An exposed serine at the start of a helix sits at the centre of this binding site. The target is an anti-sigma factor antagonist from Streptomycetaceae, and the binder is a 64-residue, three-helix minibinder. Every structure and binding outcome here is computed rather than measured.

Target sequence: MTLESGGAAVGRFTVTENGSPGEQGESVLRLTGELDHDSAPTLRTAFARWDDAGATRVLVDCSGLDFCDSTGINLLLDARTRAQARGGIVALVGMTPRVARVFEITGAATLFPRYASLAEARTAAAD

Starting binder, the first lead: SRKEEQEIFQQLAETFFKMYENKYIKGEKIDPKLIKKFKNLIKKFRKINPTLASLFQKQLEKIL

Predicted starting complex, target first:
């Protein structure tokens, strides 16, 4: 785990990581700004590290995410596929109404566990 | 291209929203011109982003 991914930024987009890819428990990736073609590499790099470490529960905190386009959706779908291949999940947390609408219109929303908050996601994991 | 993909994606989203408004908000039949437009956009989008084109196709089947 390198610190370059914990506070990485590309323009107005940042990924903040809480937890360690190589450690037990959940991993939280907090997204802030706009996820699009230009910013997607920042998130893709974070997912690659978590994939390499075999993370099984990745919570993507979207509460600061102002925009997501087709590139962003594909990135999340690819991350979901890789996590499922190792018996894990990628869950979406706190989507804003604008981003939620994009996921609903495309039908991608039904493909992810979704929670209103981190607290809700953690309660579900305790079960 | 990136610009072309974003333009088609935006048109798909806008067209689907209009179809959704017809059916679920206004309680009307979906305008056949919107259906034709959406199908043509899916066809174009499949050449660029086949994964999302397939998702839009499923959305079309569900709303019809």

## Candidate 1

Binder A13 grazes target I105, while binder L55 rests against target A108 and L111. Is binding gained or reduced with A to D at position 13 and L to Q at position 55?

Prediction: Reduced, and no reliable complex emerges. Both mutations put polar groups beside nonpolar surface, so either could be responsible.

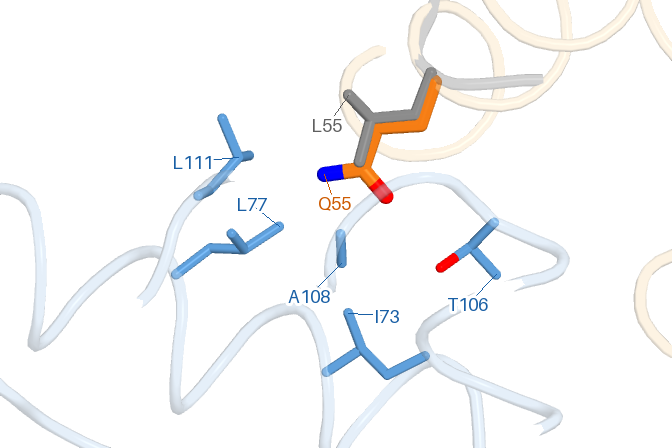
L to Q at position 55, overlaid on the lead's pose, with the old side chain gray, the new one orange and target residues, including A108 and L111, blue. Throughout, dashed lines are the polar contacts of just the one model drawn; the text counts only contacts that most of the models share.

## Candidate 2

Binder F9 nestles among target D69, S70, I73, V102 and T106. Binder Q59 hydrogen-bonds to the target backbone at E104 and I105. Are F to S at position 9 and Q to K at position 59 harmful or helpful to the complex?

Prediction: Harmful, leaving the binder's placement uncertain. Serine probably leaves a cavity, and lysine may not reproduce the amide's bonds, but their effects cannot be separated.

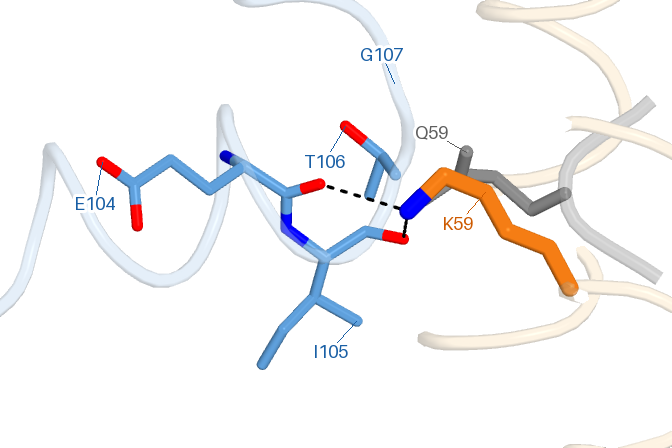
Q to K at position 59, beside target E104 through G107.

## Candidate 3

Binder E5 and N49 hydrogen-bond to target S70 and N74, respectively. Would a variant with E to T at position 5 and N to H at position 49 be preferred over the current lead?

Prediction: No, the lead is expected to bind better. The variant has no dependable pose, perhaps because the new side chains miss one or both hydrogen bonds.

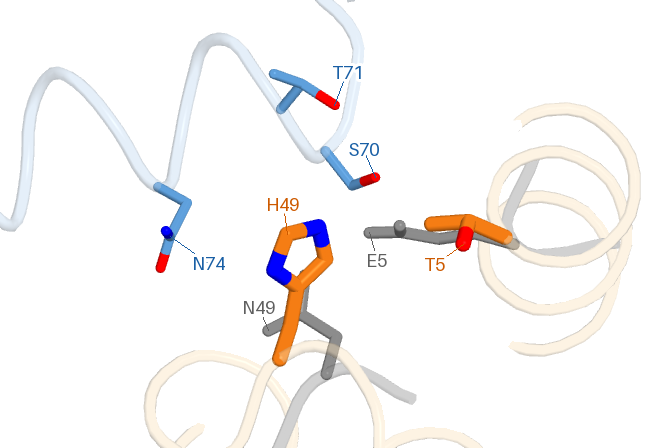
E to T at position 5 and N to H at position 49, near target S70, T71 and N74.

## Candidate 4

Binder F45, in helix 2, only brushes target S70. Does F to I at position 45 hurt or help binding?

Prediction: It hurts, and the binder is no longer placed reliably. So faint a contact hardly explains this; beta-branched isoleucine may disturb the binder's own packing.

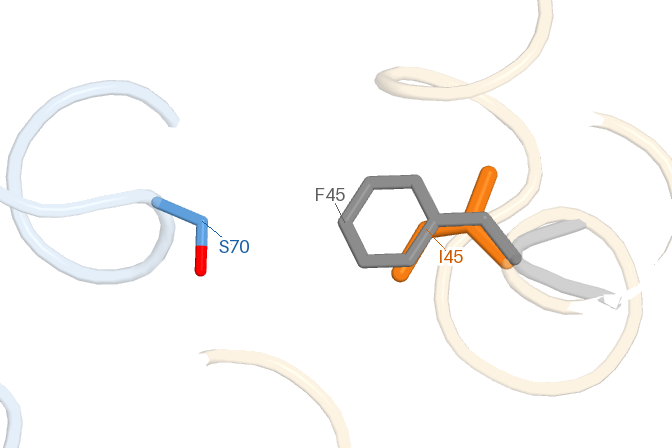
F to I at position 45, overlaid on the lead's pose near target S70.

## Candidate 5

Binder F17, in helix 1, lies against target R101. With F to E at position 17, does the binder become less sticky toward the target?

Prediction: No, it becomes far stickier in the model. E17 forms a salt bridge with target R101 and touches target I105, suggesting that an opposite charge suits the arginine better than a ring does. This becomes the current lead.

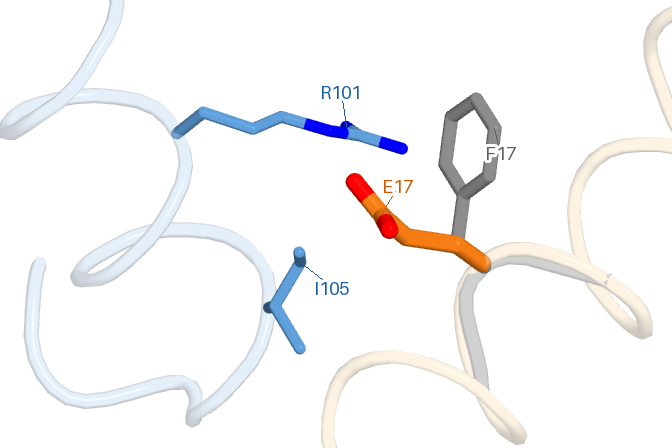
F to E at position 17, with target R101 and I105.

## Candidate 6

Binder E5 hydrogen-bonds to target S70. Is complex formation favoured or disfavoured by E to D at position 5?

Prediction: Neither; it is about the same. D5 keeps the bond, so the shorter acid apparently reaches far enough. The lead retains E5.

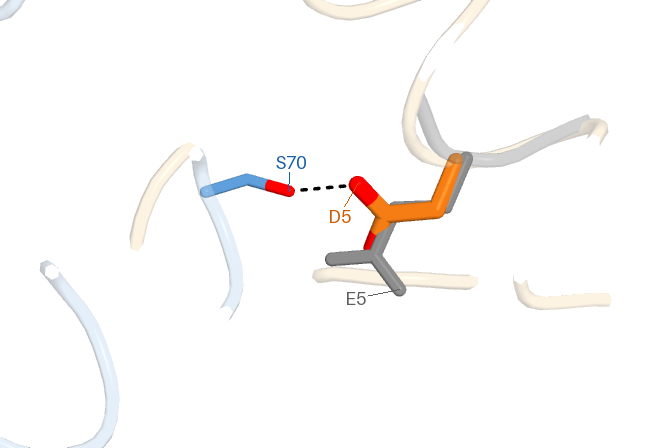
E to D at position 5, beside target S70.

## Candidate 7

Binder R2 touches and hydrogen-bonds to target H37 and forms a salt bridge with target D38. Binder I25 has no lasting target contact. Is binding gained or reduced with R to S at position 2 and I to P at position 25?

Prediction: Neither; it is essentially unchanged, and the lead stays. S2 still touches target H37, and P25 makes no steady contact. The arginine's polar bonds seem dispensable.

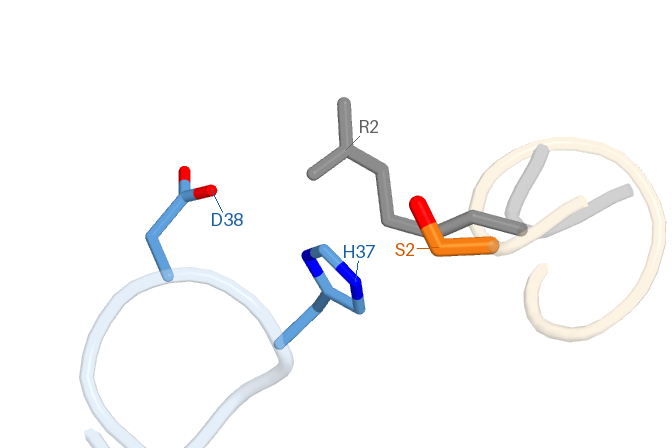
R to S at position 2, near target H37 and D38.

## Candidate 8

Binder F16 leans on target I105, and binder F45 skims target S70. Are F to Y at position 16 and F to D at position 45 harmful or helpful to the complex?

Prediction: Harmful. Y16 keeps its contact, but D45 has no steady one, and binder E5 loses its bond to target S70. A charge at position 45 might unsettle the helices, though this pair alone cannot show that.

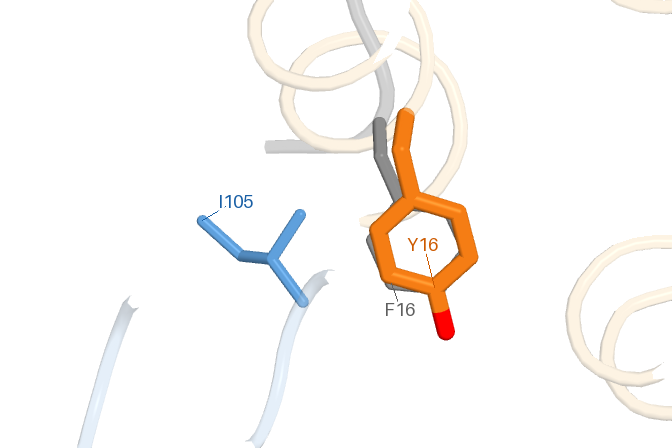
F to Y at position 16, beside target I105.

## Candidate 9

Binder R2 engages target H37 and D38, and binder F16 meets target I105. Would R to K at position 2 with F to Y at position 16 be preferred over the current lead?

Prediction: No; neither is expected to bind better. K2 touches target H37 and Y16 touches target I105, although binder F9 loses contact with target I73. Tyrosine seems tolerated here, which points to D45 as the liability in candidate 8.

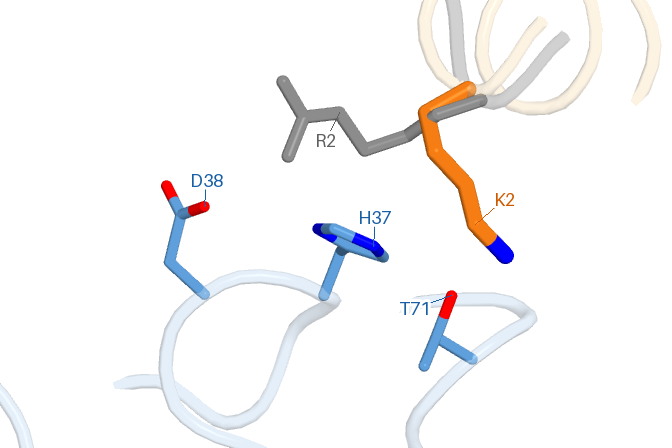
R to K at position 2, with target H37, D38 and T71.

## Candidate 10

Binder F16 covers target I105, and binder L55 contacts target A108 and L111. Do F to D at position 16 and L to D at position 55 hurt or help binding?

Prediction: They hurt greatly, and no trustworthy pose remains. Shedding water from a carboxylate to meet nonpolar surface is costly, which probably matters at one or both positions.

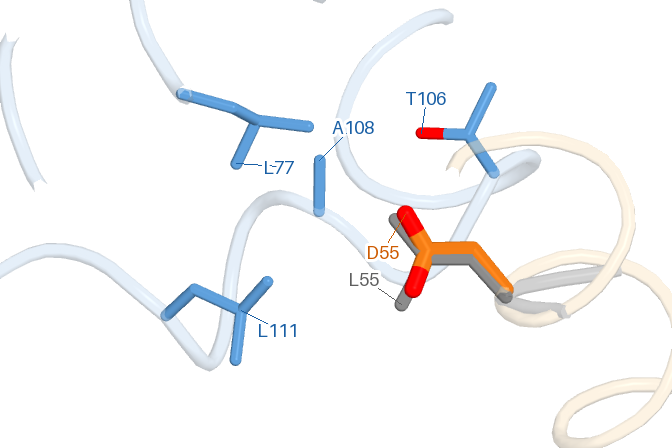
L to D at position 55, overlaid on the lead's pose near target A108 and L111.

## Candidate 11

Binder T51, in helix 3, lightly touches target N74 and L77. With T to V at position 51, does the binder become less sticky?

Prediction: No, it is modelled as about equally sticky, and the lead stays. V51 makes the same glancing contacts, so the hydroxyl probably contributes little.

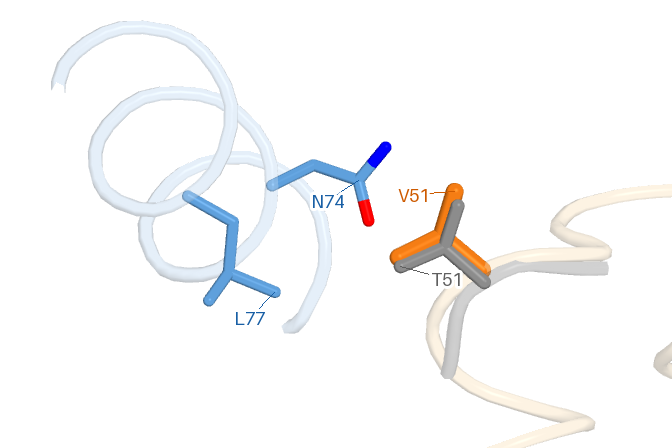
T to V at position 51, near target N74 and L77.

## Candidate 12

Binder F9 occupies the hollow lined by target I73, V102 and T106, while binder F45 grazes target S70. Is complex formation favoured or disfavoured by F to Y at position 9 and F to I at position 45?

Prediction: Strongly disfavoured, with no clear bound arrangement. I45 already ranks worse alone in candidate 4, and the tyrosine hydroxyl may also crowd the hollow.

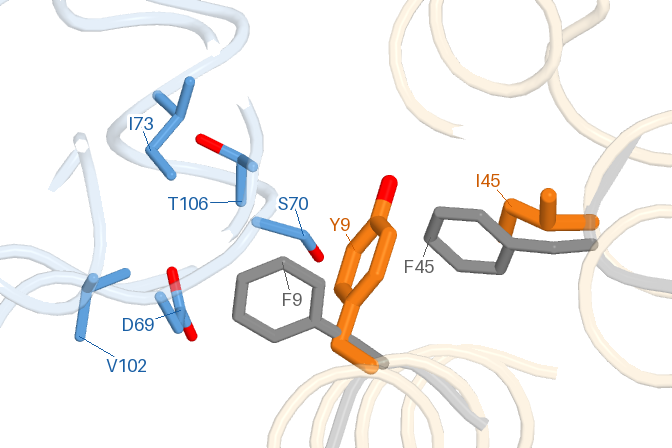
F to Y at position 9 and F to I at position 45, overlaid on the lead's pose near target S70, I73 and V102.

## Candidate 13

Binder R2 pairs with target H37 and D38, and binder L52 presses against target S70 and I73. Is binding gained or reduced with R to A at position 2 and L to T at position 52?

Prediction: Greatly reduced, with the pose unresolved. Position 2 tolerates other replacements, so the likelier cause is threonine's polar hydroxyl beside nonpolar target I73.

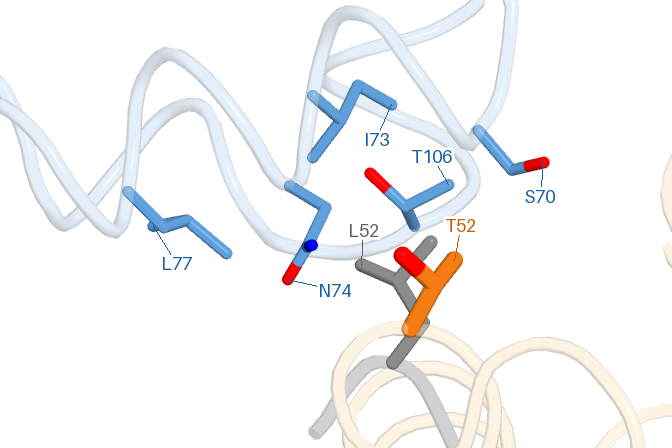
L to T at position 52, near target S70, I73 and N74.

## Candidate 14

Binder R2 reaches the target's H37 loop, and binder F9 sits between target I73 and V102. Are R to K at position 2 and F to Y at position 9 harmful or helpful to the complex?

Prediction: Very harmful; the binder finds no convincing placement. Since K2 is tolerated in candidate 9, suspicion falls on Y9, whose hydroxyl may lack room or a bonding partner.

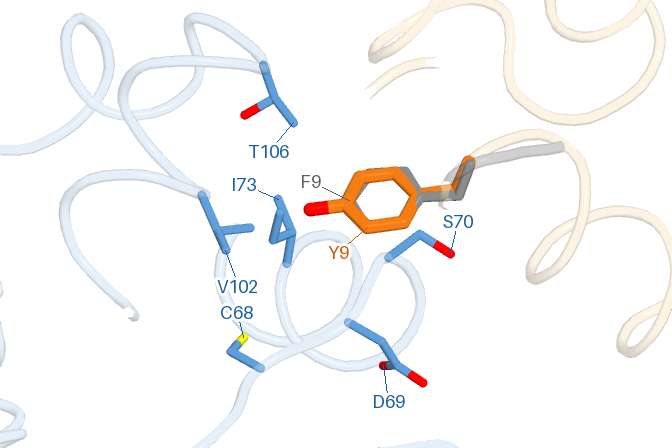
F to Y at position 9, among target D69, S70, I73, V102 and T106.

## Candidate 15

Binder R2 bonds with target H37 and D38, while binder L52 lies on target S70 and I73. Would R to P at position 2 with L to V at position 52 be preferred over the current lead?

Prediction: Yes, it is expected to bind better, and both mutations carry forward. P2 touches target H37, and V52 keeps both of leucine's contacts. Binder Q6 gains contact with target F67 and a hydrogen bond to D69, and binder F45 settles onto target S70, while binder L55 loses target L111. A smaller, still nonpolar residue at position 52 may allow closer seating, though neither mutation is tested alone.

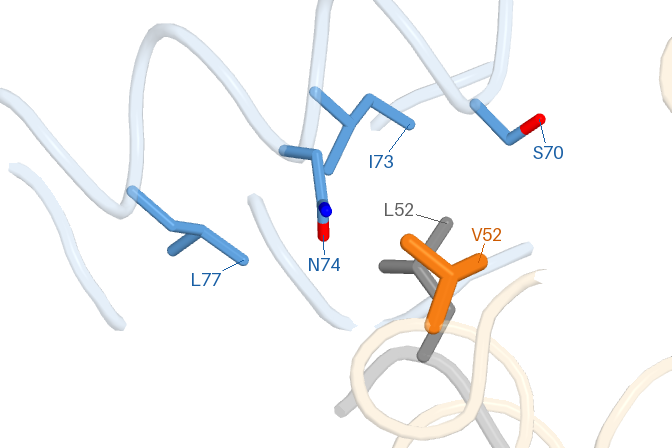
L to V at position 52, near target S70 and I73.

## Candidate 16

Binder A13 scarcely reaches target I105, and binder T51 skims target N74 and L77. Do A to L at position 13 and T to A at position 51 hurt or help binding?

Prediction: They help, and both join the current lead. L13 rests against target I105, A51 remains peripheral, and binder N49 gains a hydrogen bond to the backbone of target S70. Fuller burial of I105 is a plausible reason, but either mutation could contribute.

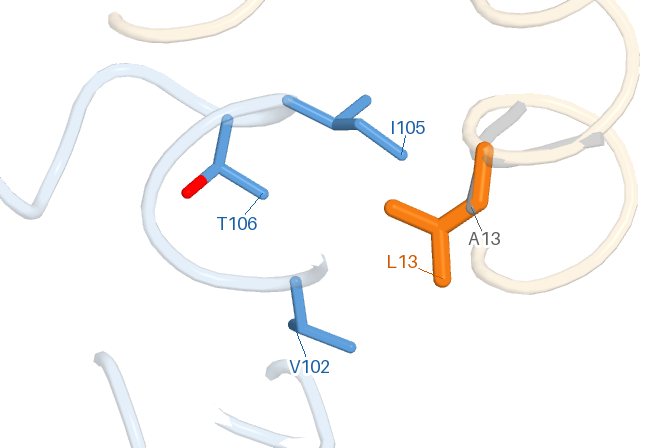
A to L at position 13, with target V102, I105 and T106.

## Candidate 17

Binder F45 now lies against target S70, while binder K47 has no persistent target contact. With F to L at position 45 and K to E at position 47, does the binder become less sticky?

Prediction: No, its computed stickiness is about equal, so the lead stays. Neither new residue steadily touches the target, and binder V52 adds contact with target N74. Leucine may preserve internal packing better than isoleucine or aspartate.

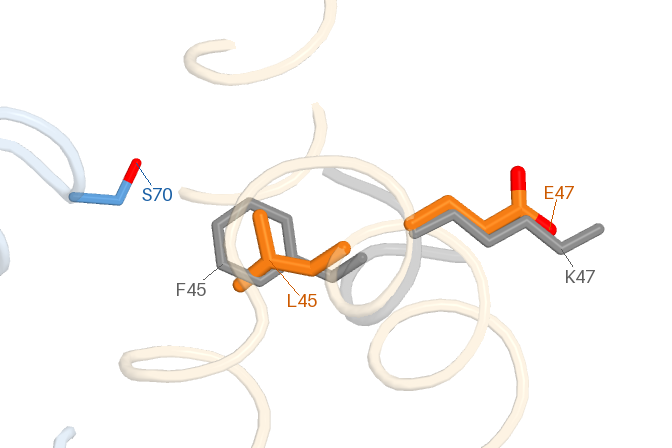
F to L at position 45 and K to E at position 47, with target S70.

## Candidate 18

Binder E5 hydrogen-bonds to target S70, and binder L55 touches target A108. Is complex formation favoured or disfavoured by E to K at position 5 and L to I at position 55?

Prediction: Strongly disfavoured. K5 bonds to target T71 instead, I55 shifts to target L77, T106 and G107, and binder Q6 loses its bond to target D69. The charge reversal, the altered branching or both may misalign the interface.

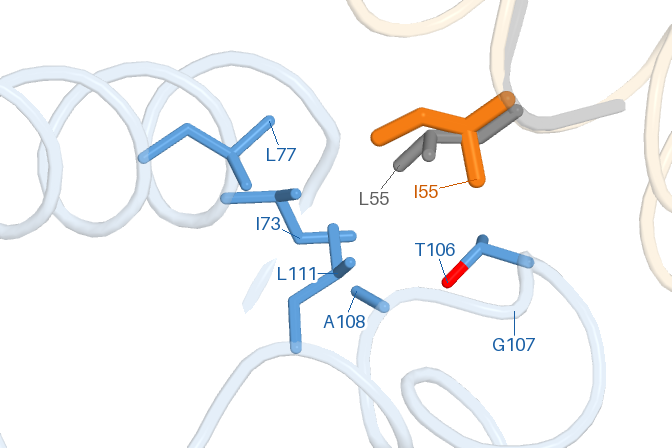
L to I at position 55, near target L77, T106, G107 and A108.

## What this target wants

Candidate 16 is the best overall, with a confidently modelled interface and far better predicted binding than the start. It carries P2, L13, E17, A51 and V52.

Final binder: SPKEEQEIFQQLLETFEKMYENKYIKGEKIDPKLIKKFKNLIKKFRKINPAVASLFQKQLEKIL

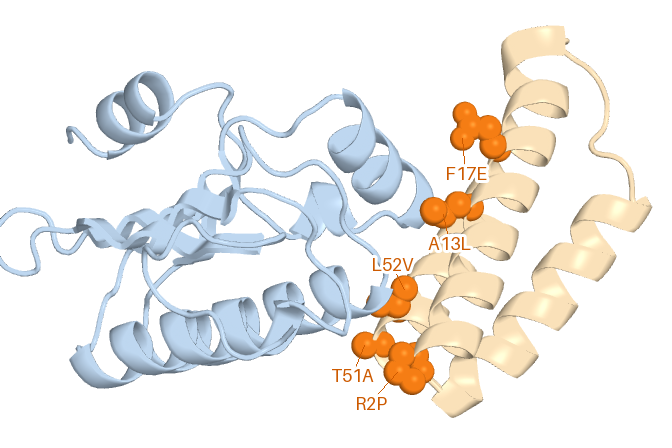
The final complex, with the target pale blue, the binder pale orange and side chains that differ from the start as orange spheres.

The predictions favour a nonpolar centre: binder F9 among target I73, V102 and T106, with a compact V52 against target S70 and I73. Binder L13 and F16 cover target I105, binder F56 meets target T106, and binder L55 meets target A108.

Around that centre, they favour matched polar partners, above all a glutamate at binder position 17 facing target R101. An acid at binder position 5 bonds to target S70, binder Q6 bonds to target D69, and binder amides N49 and Q59 reach the target backbone. Binder positions 2 and 51 are permissive, and position 45 accepts phenylalanine or leucine.

The predictions disfavour isoleucine at position 45. Paired mutations also argue, less directly, against serine or tyrosine at position 9, threonine at 52, aspartate at 45, and charges facing the nonpolar surfaces of target I105 and A108.